The binder covers a patch on a Pseudomonas RiboL-PSP-HEPN domain-containing protein where helices bearing nonpolar side chains flank a loop rich in lysine and arginine. It is a 63-residue minibinder with three helices.

Target sequence: MEVLMEQDRLRELDYQYEQYEAEMKWFEEHPFLETYSIFTDKLRQLKLMVSRKADPFDDQMLQKMAYVHAVTLFEAMVGDVLKATVLAYPHLMSRMVNKLGEDKSRKFQLKEIAVLGLNGIVLGILNEQLYHNPVTVKHFVSIITGQSLTDTYMAAMQSVIEKRHDLVHRDGKTINDEPHFIDEKAVNTSIGVIENFANDIFESLEAAMKEPAALLMK

Starting binder: SEEEVEARVRAALEEFAKEEPELRPDPAEVAELLAALADAVRNGESPQDAFQRDLRRLRRRRQ

All structures and outcomes here are computed predictions, plausible but untested by experiment. Each step edits the incumbent, the best binder so far.

## Step 1: F16W and P27N

F16W with P27N ranks far worse than the start. Binder F16 only grazes target L110, whereas P27, in helix 2, rests against target L100, R106 and F108. The variant cannot be placed reliably. Losing proline's nonpolar ring is a plausible cause, though the bulky tryptophan may contribute.

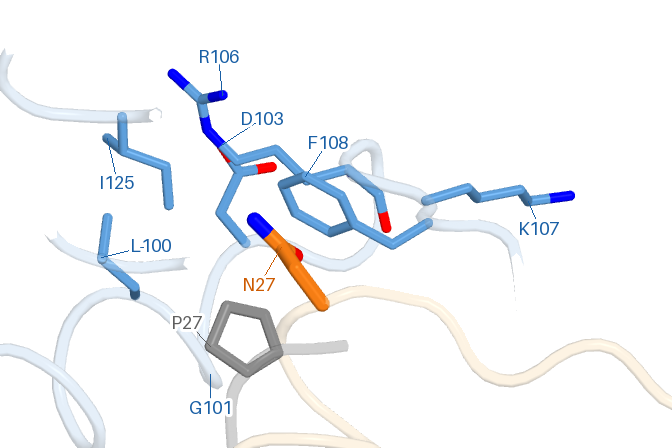
P27N near target L100, R106 and F108, with the old side chain gray, the new one orange and target residues blue. Only one of the repeated predictions is pictured each time, with dashes for its possible hydrogen bonds; only those that persist from model to model count as bonds in the text.

## Step 2: D26T and E29Y

D26T plus E29Y brings a large predicted loss. The binder's loop residue D26 forms a salt bridge with target K104, and E29 lies at the fringe of target K104 and K107. No dependable pose emerges, perhaps because both edits remove negative charge beside a basic loop.

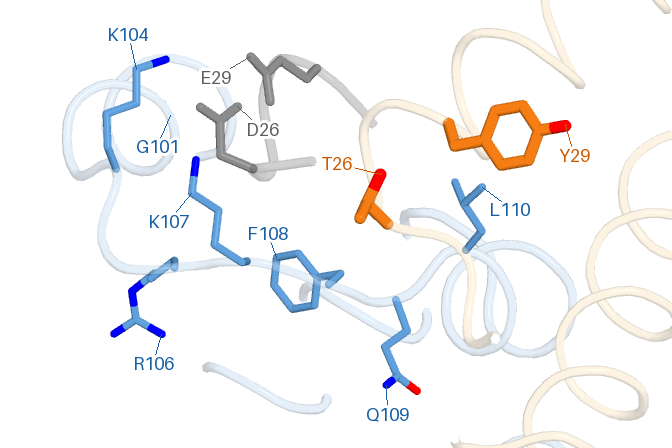
E29Y and D26T, overlaid on the incumbent's pose, near target K104, R106 and K107.

## Step 3: F16I and L33M

F16I and L33M together are predicted to destabilize the complex greatly, so the start remains the incumbent. Both original residues merely brush target L110, yet the variant's placement becomes uncertain. Such marginal contacts do not explain the loss.

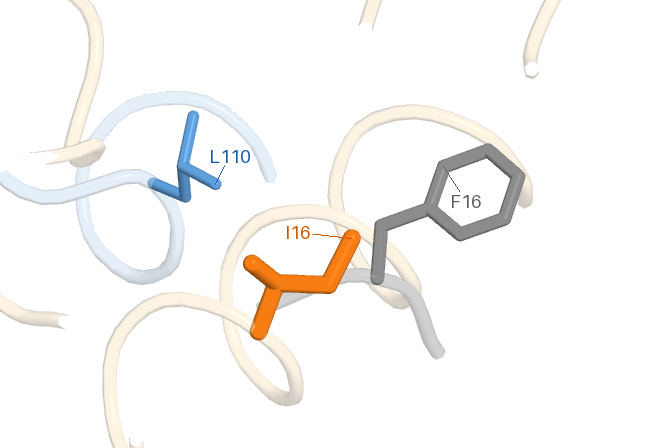
F16I, superimposed on the incumbent's pose, beside target L110.

## Step 4: R10K and F51L

R10K with F51L ranks better and becomes the incumbent. In helix 1, R10 packs against target A114 and V115 and hydrogen-bonds to their backbone, while K10 keeps only the packing with A114. In helix 3, L51 gives up phenylalanine's contact with target L110.

The new contacts lie elsewhere: binder D26 meets target K107, A31 meets target L118, and A28 forms a backbone hydrogen bond with target V97. The binder may be settling so that helix 2 fits more closely.

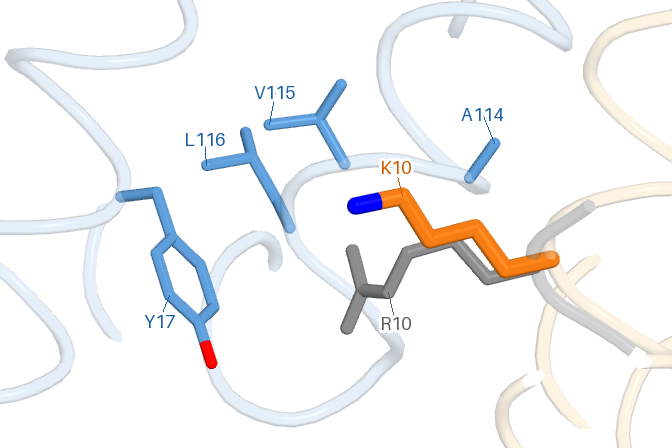
R10K with target Y17, A114, V115 and L116.

## Step 5: P27D and L34S

Predicted affinity is much lower with P27D and L34S. In the incumbent, P27 sits against target V97, L100, R106 and F108, and L34 against target I113, G117 and L118. The variant has no trustworthy pose. Polar side chains probably suit these largely nonpolar sites poorly, since burying them costs their interactions with water.

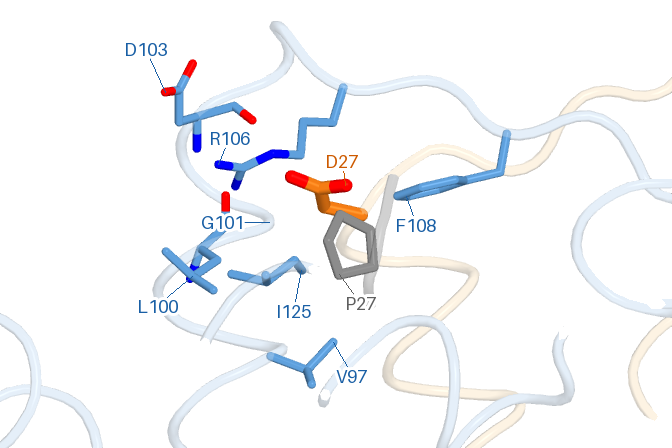
P27D among target V97, L100, R106 and F108.

## Step 6: E20K and L23P

The modelled interaction gets far weaker with E20K and L23P. Both sit in the binder's loop, where L23 leans on target L110 and E20 scarcely reaches it. The new arrangement is unresolved. Proline may distort the loop, or the charge reversal may be unwelcome near a basic surface.

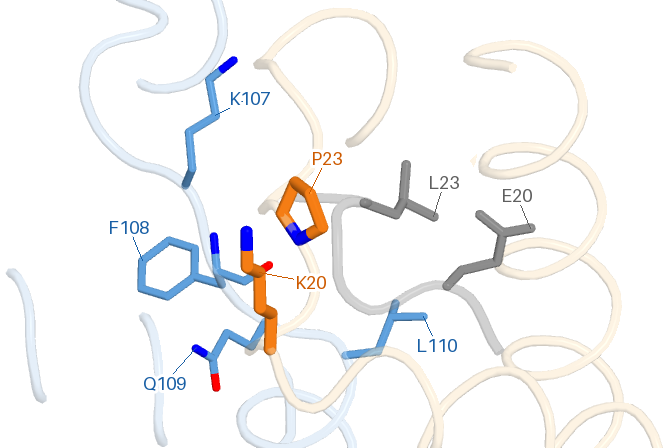
L23P and E20K, laid onto the incumbent's pose, near target K107, F108, Q109 and L110.

## Step 7: F16V and V30F

F16V with V30F ranks far worse. Binder position 16 stays marginal to target L110. F30 keeps valine's contacts with target I113 and I121 and adds target F108 and L118, but the binder loses its hydrogen bond to target V97, along with D26's contact with target K107 and L34's with target G117. The ring may wedge helix 2 out of position, although F16V could share the blame.

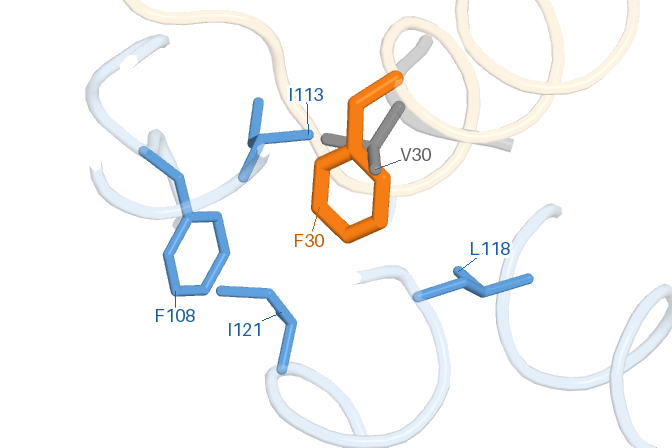
V30F among target F108, I113, L118 and I121.

## Step 8: L23A and A28V

L23A and A28V give a predicted loss. A23 still touches target L110. V28 packs against target V97 and N98 but lacks alanine's backbone hydrogen bond to V97. Binder D26 also loses its packing with target G101 and K107, and P27 with target V97, suggesting that the beginning of helix 2 is displaced.

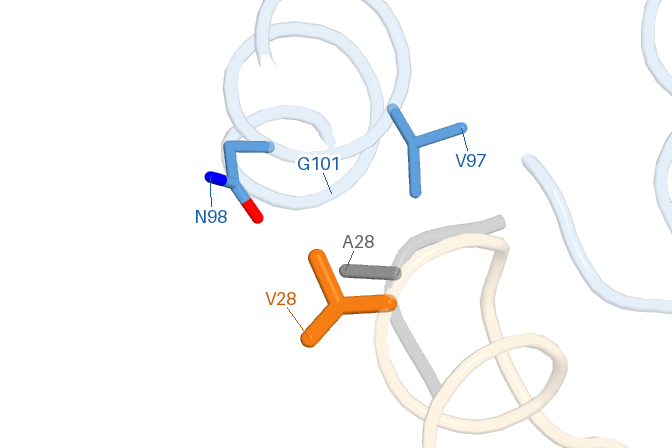
A28V beside target V97, N98 and G101.

## Step 9: K10R

K10R alone is predicted to destabilize the complex severely. Binder K10 rests on target A114, and restoring arginine leaves no reliable pose. Lysine is therefore favored when L51 is present. The charge is unchanged, so shape may matter, but the contacts do not reveal how.

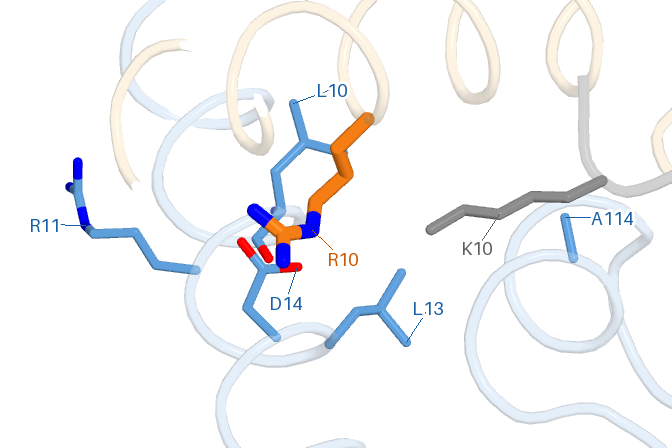
K10R, overlaid on the incumbent's pose, with the target's L10, R11, D14 and A114.

## Step 10: P25Q and P27W

Predicted affinity is lower for P25Q with P27W. Q25 retains the backbone hydrogen bond to target F108 but drops proline's packing against target L110 and I113. W27 leaves target V97 and spreads as far as target L118, I121, V122 and I125.

Elsewhere, binder F16, P21 and D26 gain contacts with target L110, Q109 and K104, respectively, while K10 leaves target A114 and D26 leaves target G101 and K107. Tryptophan's broader reach apparently fails to offset what is lost.

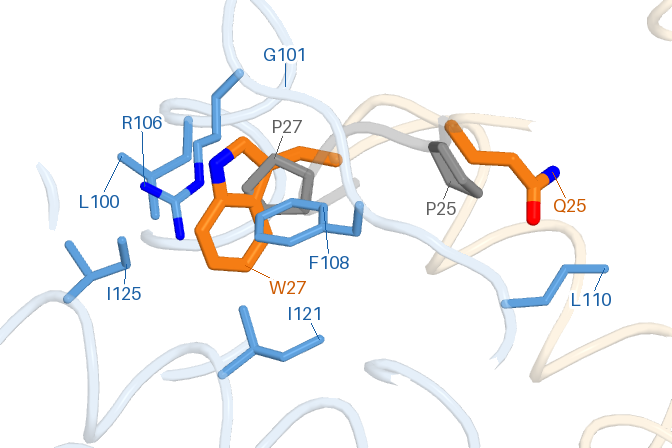
P27W and P25Q with target L100, F108, L110, I121 and I125.

## Step 11: D26S

D26S weakens the modelled interaction. Serine still touches target K107 but loses aspartate's salt bridge to target K104 and its packing against target G101. The hydrogen bond from binder A28 to target V97 also disappears. This single edit suggests that an acid here helps seat the loop and the adjoining helix.

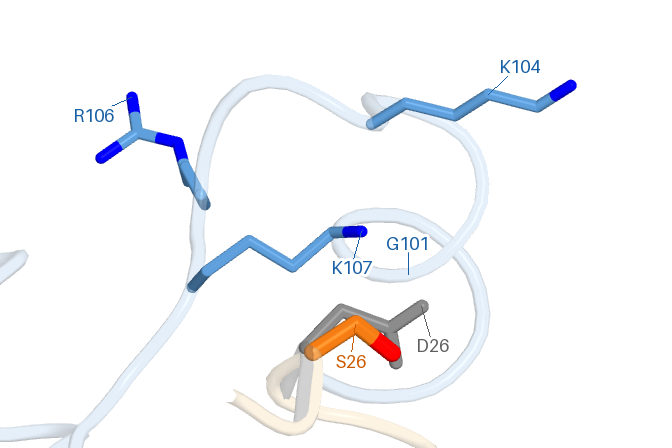
D26S near target G101, K104, R106 and K107.

## Step 12: E20R and L23G

E20R with L23G produces a large predicted loss. Glycine removes the side chain that meets target L110 and probably loosens the loop, while arginine reverses a peripheral charge. As in step 6, the binder's position is uncertain and the two effects cannot be separated.

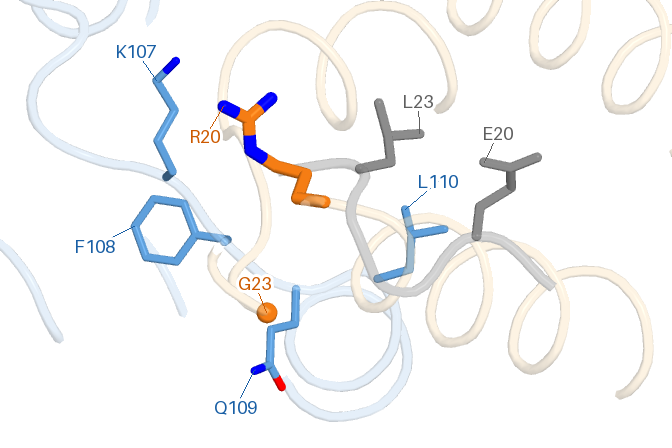
L23G and E20R, superimposed on the incumbent's pose, beside target K107, F108, Q109 and L110.

## Step 13: R24N and V30Y

R24N plus V30Y ranks far worse. In the incumbent, R24 lies along target K107 and Q109, and V30 against target I113 and I121. No convincing complex is modelled. Tyrosine may crowd the site, as suspected for phenylalanine, and asparagine may be too short to replace arginine.

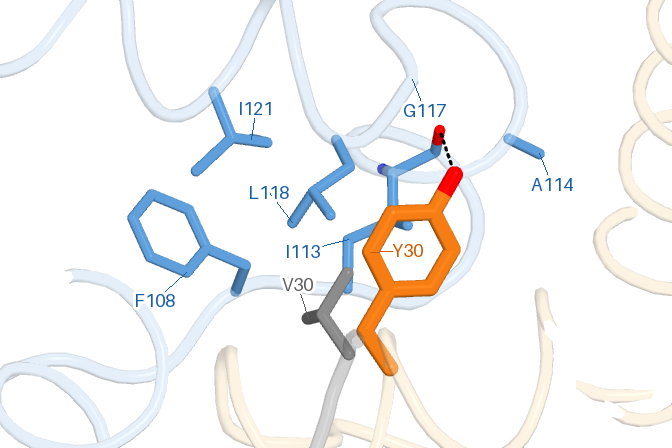
V30Y among target F108, I113, L118 and I121.

## Step 14: A31V

A31V lowers predicted affinity. Valine keeps alanine's contact with target L118 and adds target V97. However, binder A28 loses its hydrogen bond to V97, D26 its contact with target K107, and L34 its contact with target G117. Even modest extra bulk seems to shift helix 2.

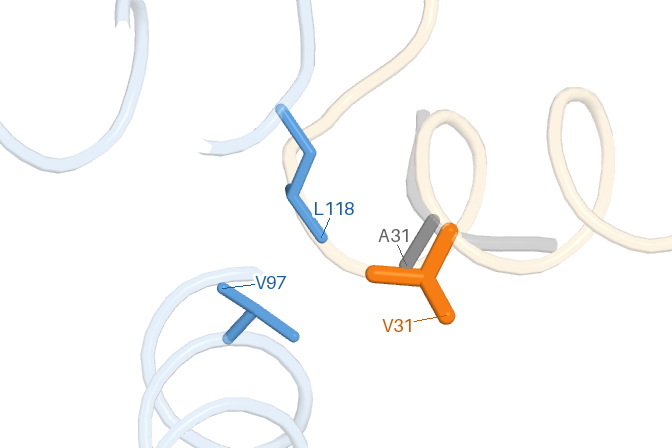
A31V with target V97 and L118.

## Step 15: P25L

P25L is predicted to stabilize the complex and is carried forward. Leucine preserves the backbone hydrogen bond with target F108 and the packing against target I113, but leaves target L110, which binder F16 now engages. K10 gains a hydrogen bond to the backbone of target A114, and the backbone of P21 gains one to target Q109, while D26 loses target K107. Releasing proline's constraint while staying nonpolar may let the loop and helix 1 fit better.

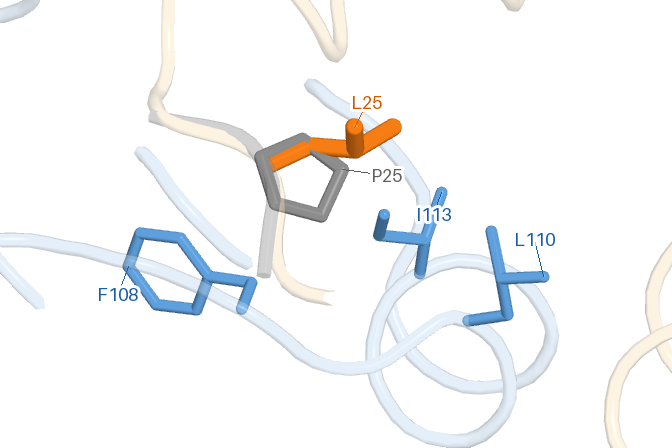
P25L beside target F108, L110 and I113.

## Step 16: L25G and D26K

The modelled interaction gets much weaker with L25G and D26K, and the incumbent stands. Before the edits, L25 engages target F108 and I113, and D26 touches target G101. Afterwards the binder cannot be positioned with confidence. Glycine plausibly costs packing and loop order, while lysine may be repelled by the target's basic loop.

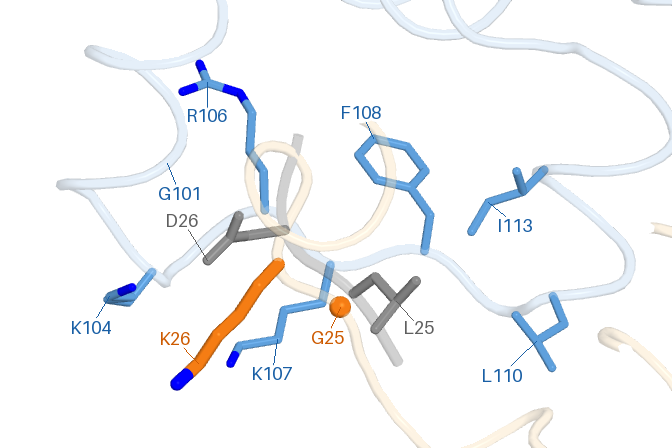
L25G and D26K, laid onto the incumbent's pose, near target G101, K104, F108 and I113.

## The resulting design

The best design comes from step 15. It carries R10K, P25L and F51L, ranks far better than the start and has a confidently predicted interface.

Final binder: SEEEVEARVKAALEEFAKEEPELRLDPAEVAELLAALADAVRNGESPQDALQRDLRRLRRRRQ

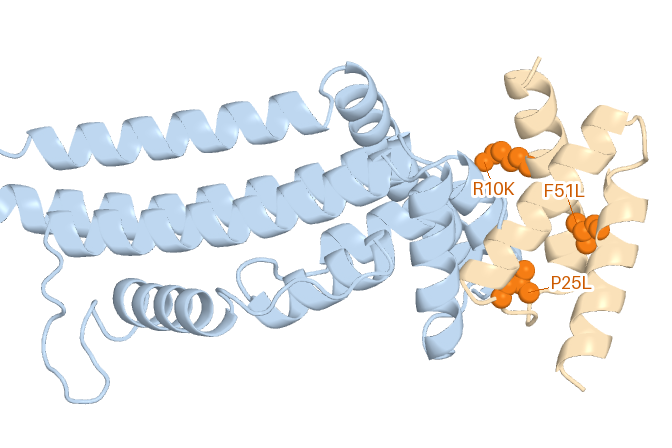
The whole final complex, with the target pale blue, the binder pale orange and the side chains changed by R10K, P25L and F51L as orange spheres.

## What this target wants

The predictions favor a closely fitted nonpolar face. Binder L13, F16, A17 and L23 cover the area around target L110 and A114, while P27, V30, A31 and L34 cover the patch that includes target L100, F108, I113, L118 and I121. Helix 2 fares best with proline at 27, alanine at 28 and 31, valine at 30 and leucine at 34.

In the binder's loop, the favored residues are leucine at 25, whose backbone pairs with target F108, and aspartate at 26, although its salt bridge is absent from the final model. At binder position 10, lysine is preferred to arginine, at least alongside L51.

The predictions argue against extra bulk at binder positions 27, 28, 30 and 31, polar residues at 27 and 34, glycine at 23 or 25, and positive charge at 20 or 26. Only the preferences at 10, 25, 26 and 31 have support from single edits, so the rest are more tentative. Added contacts from a larger side chain tend not to pay when neighboring residues lose theirs.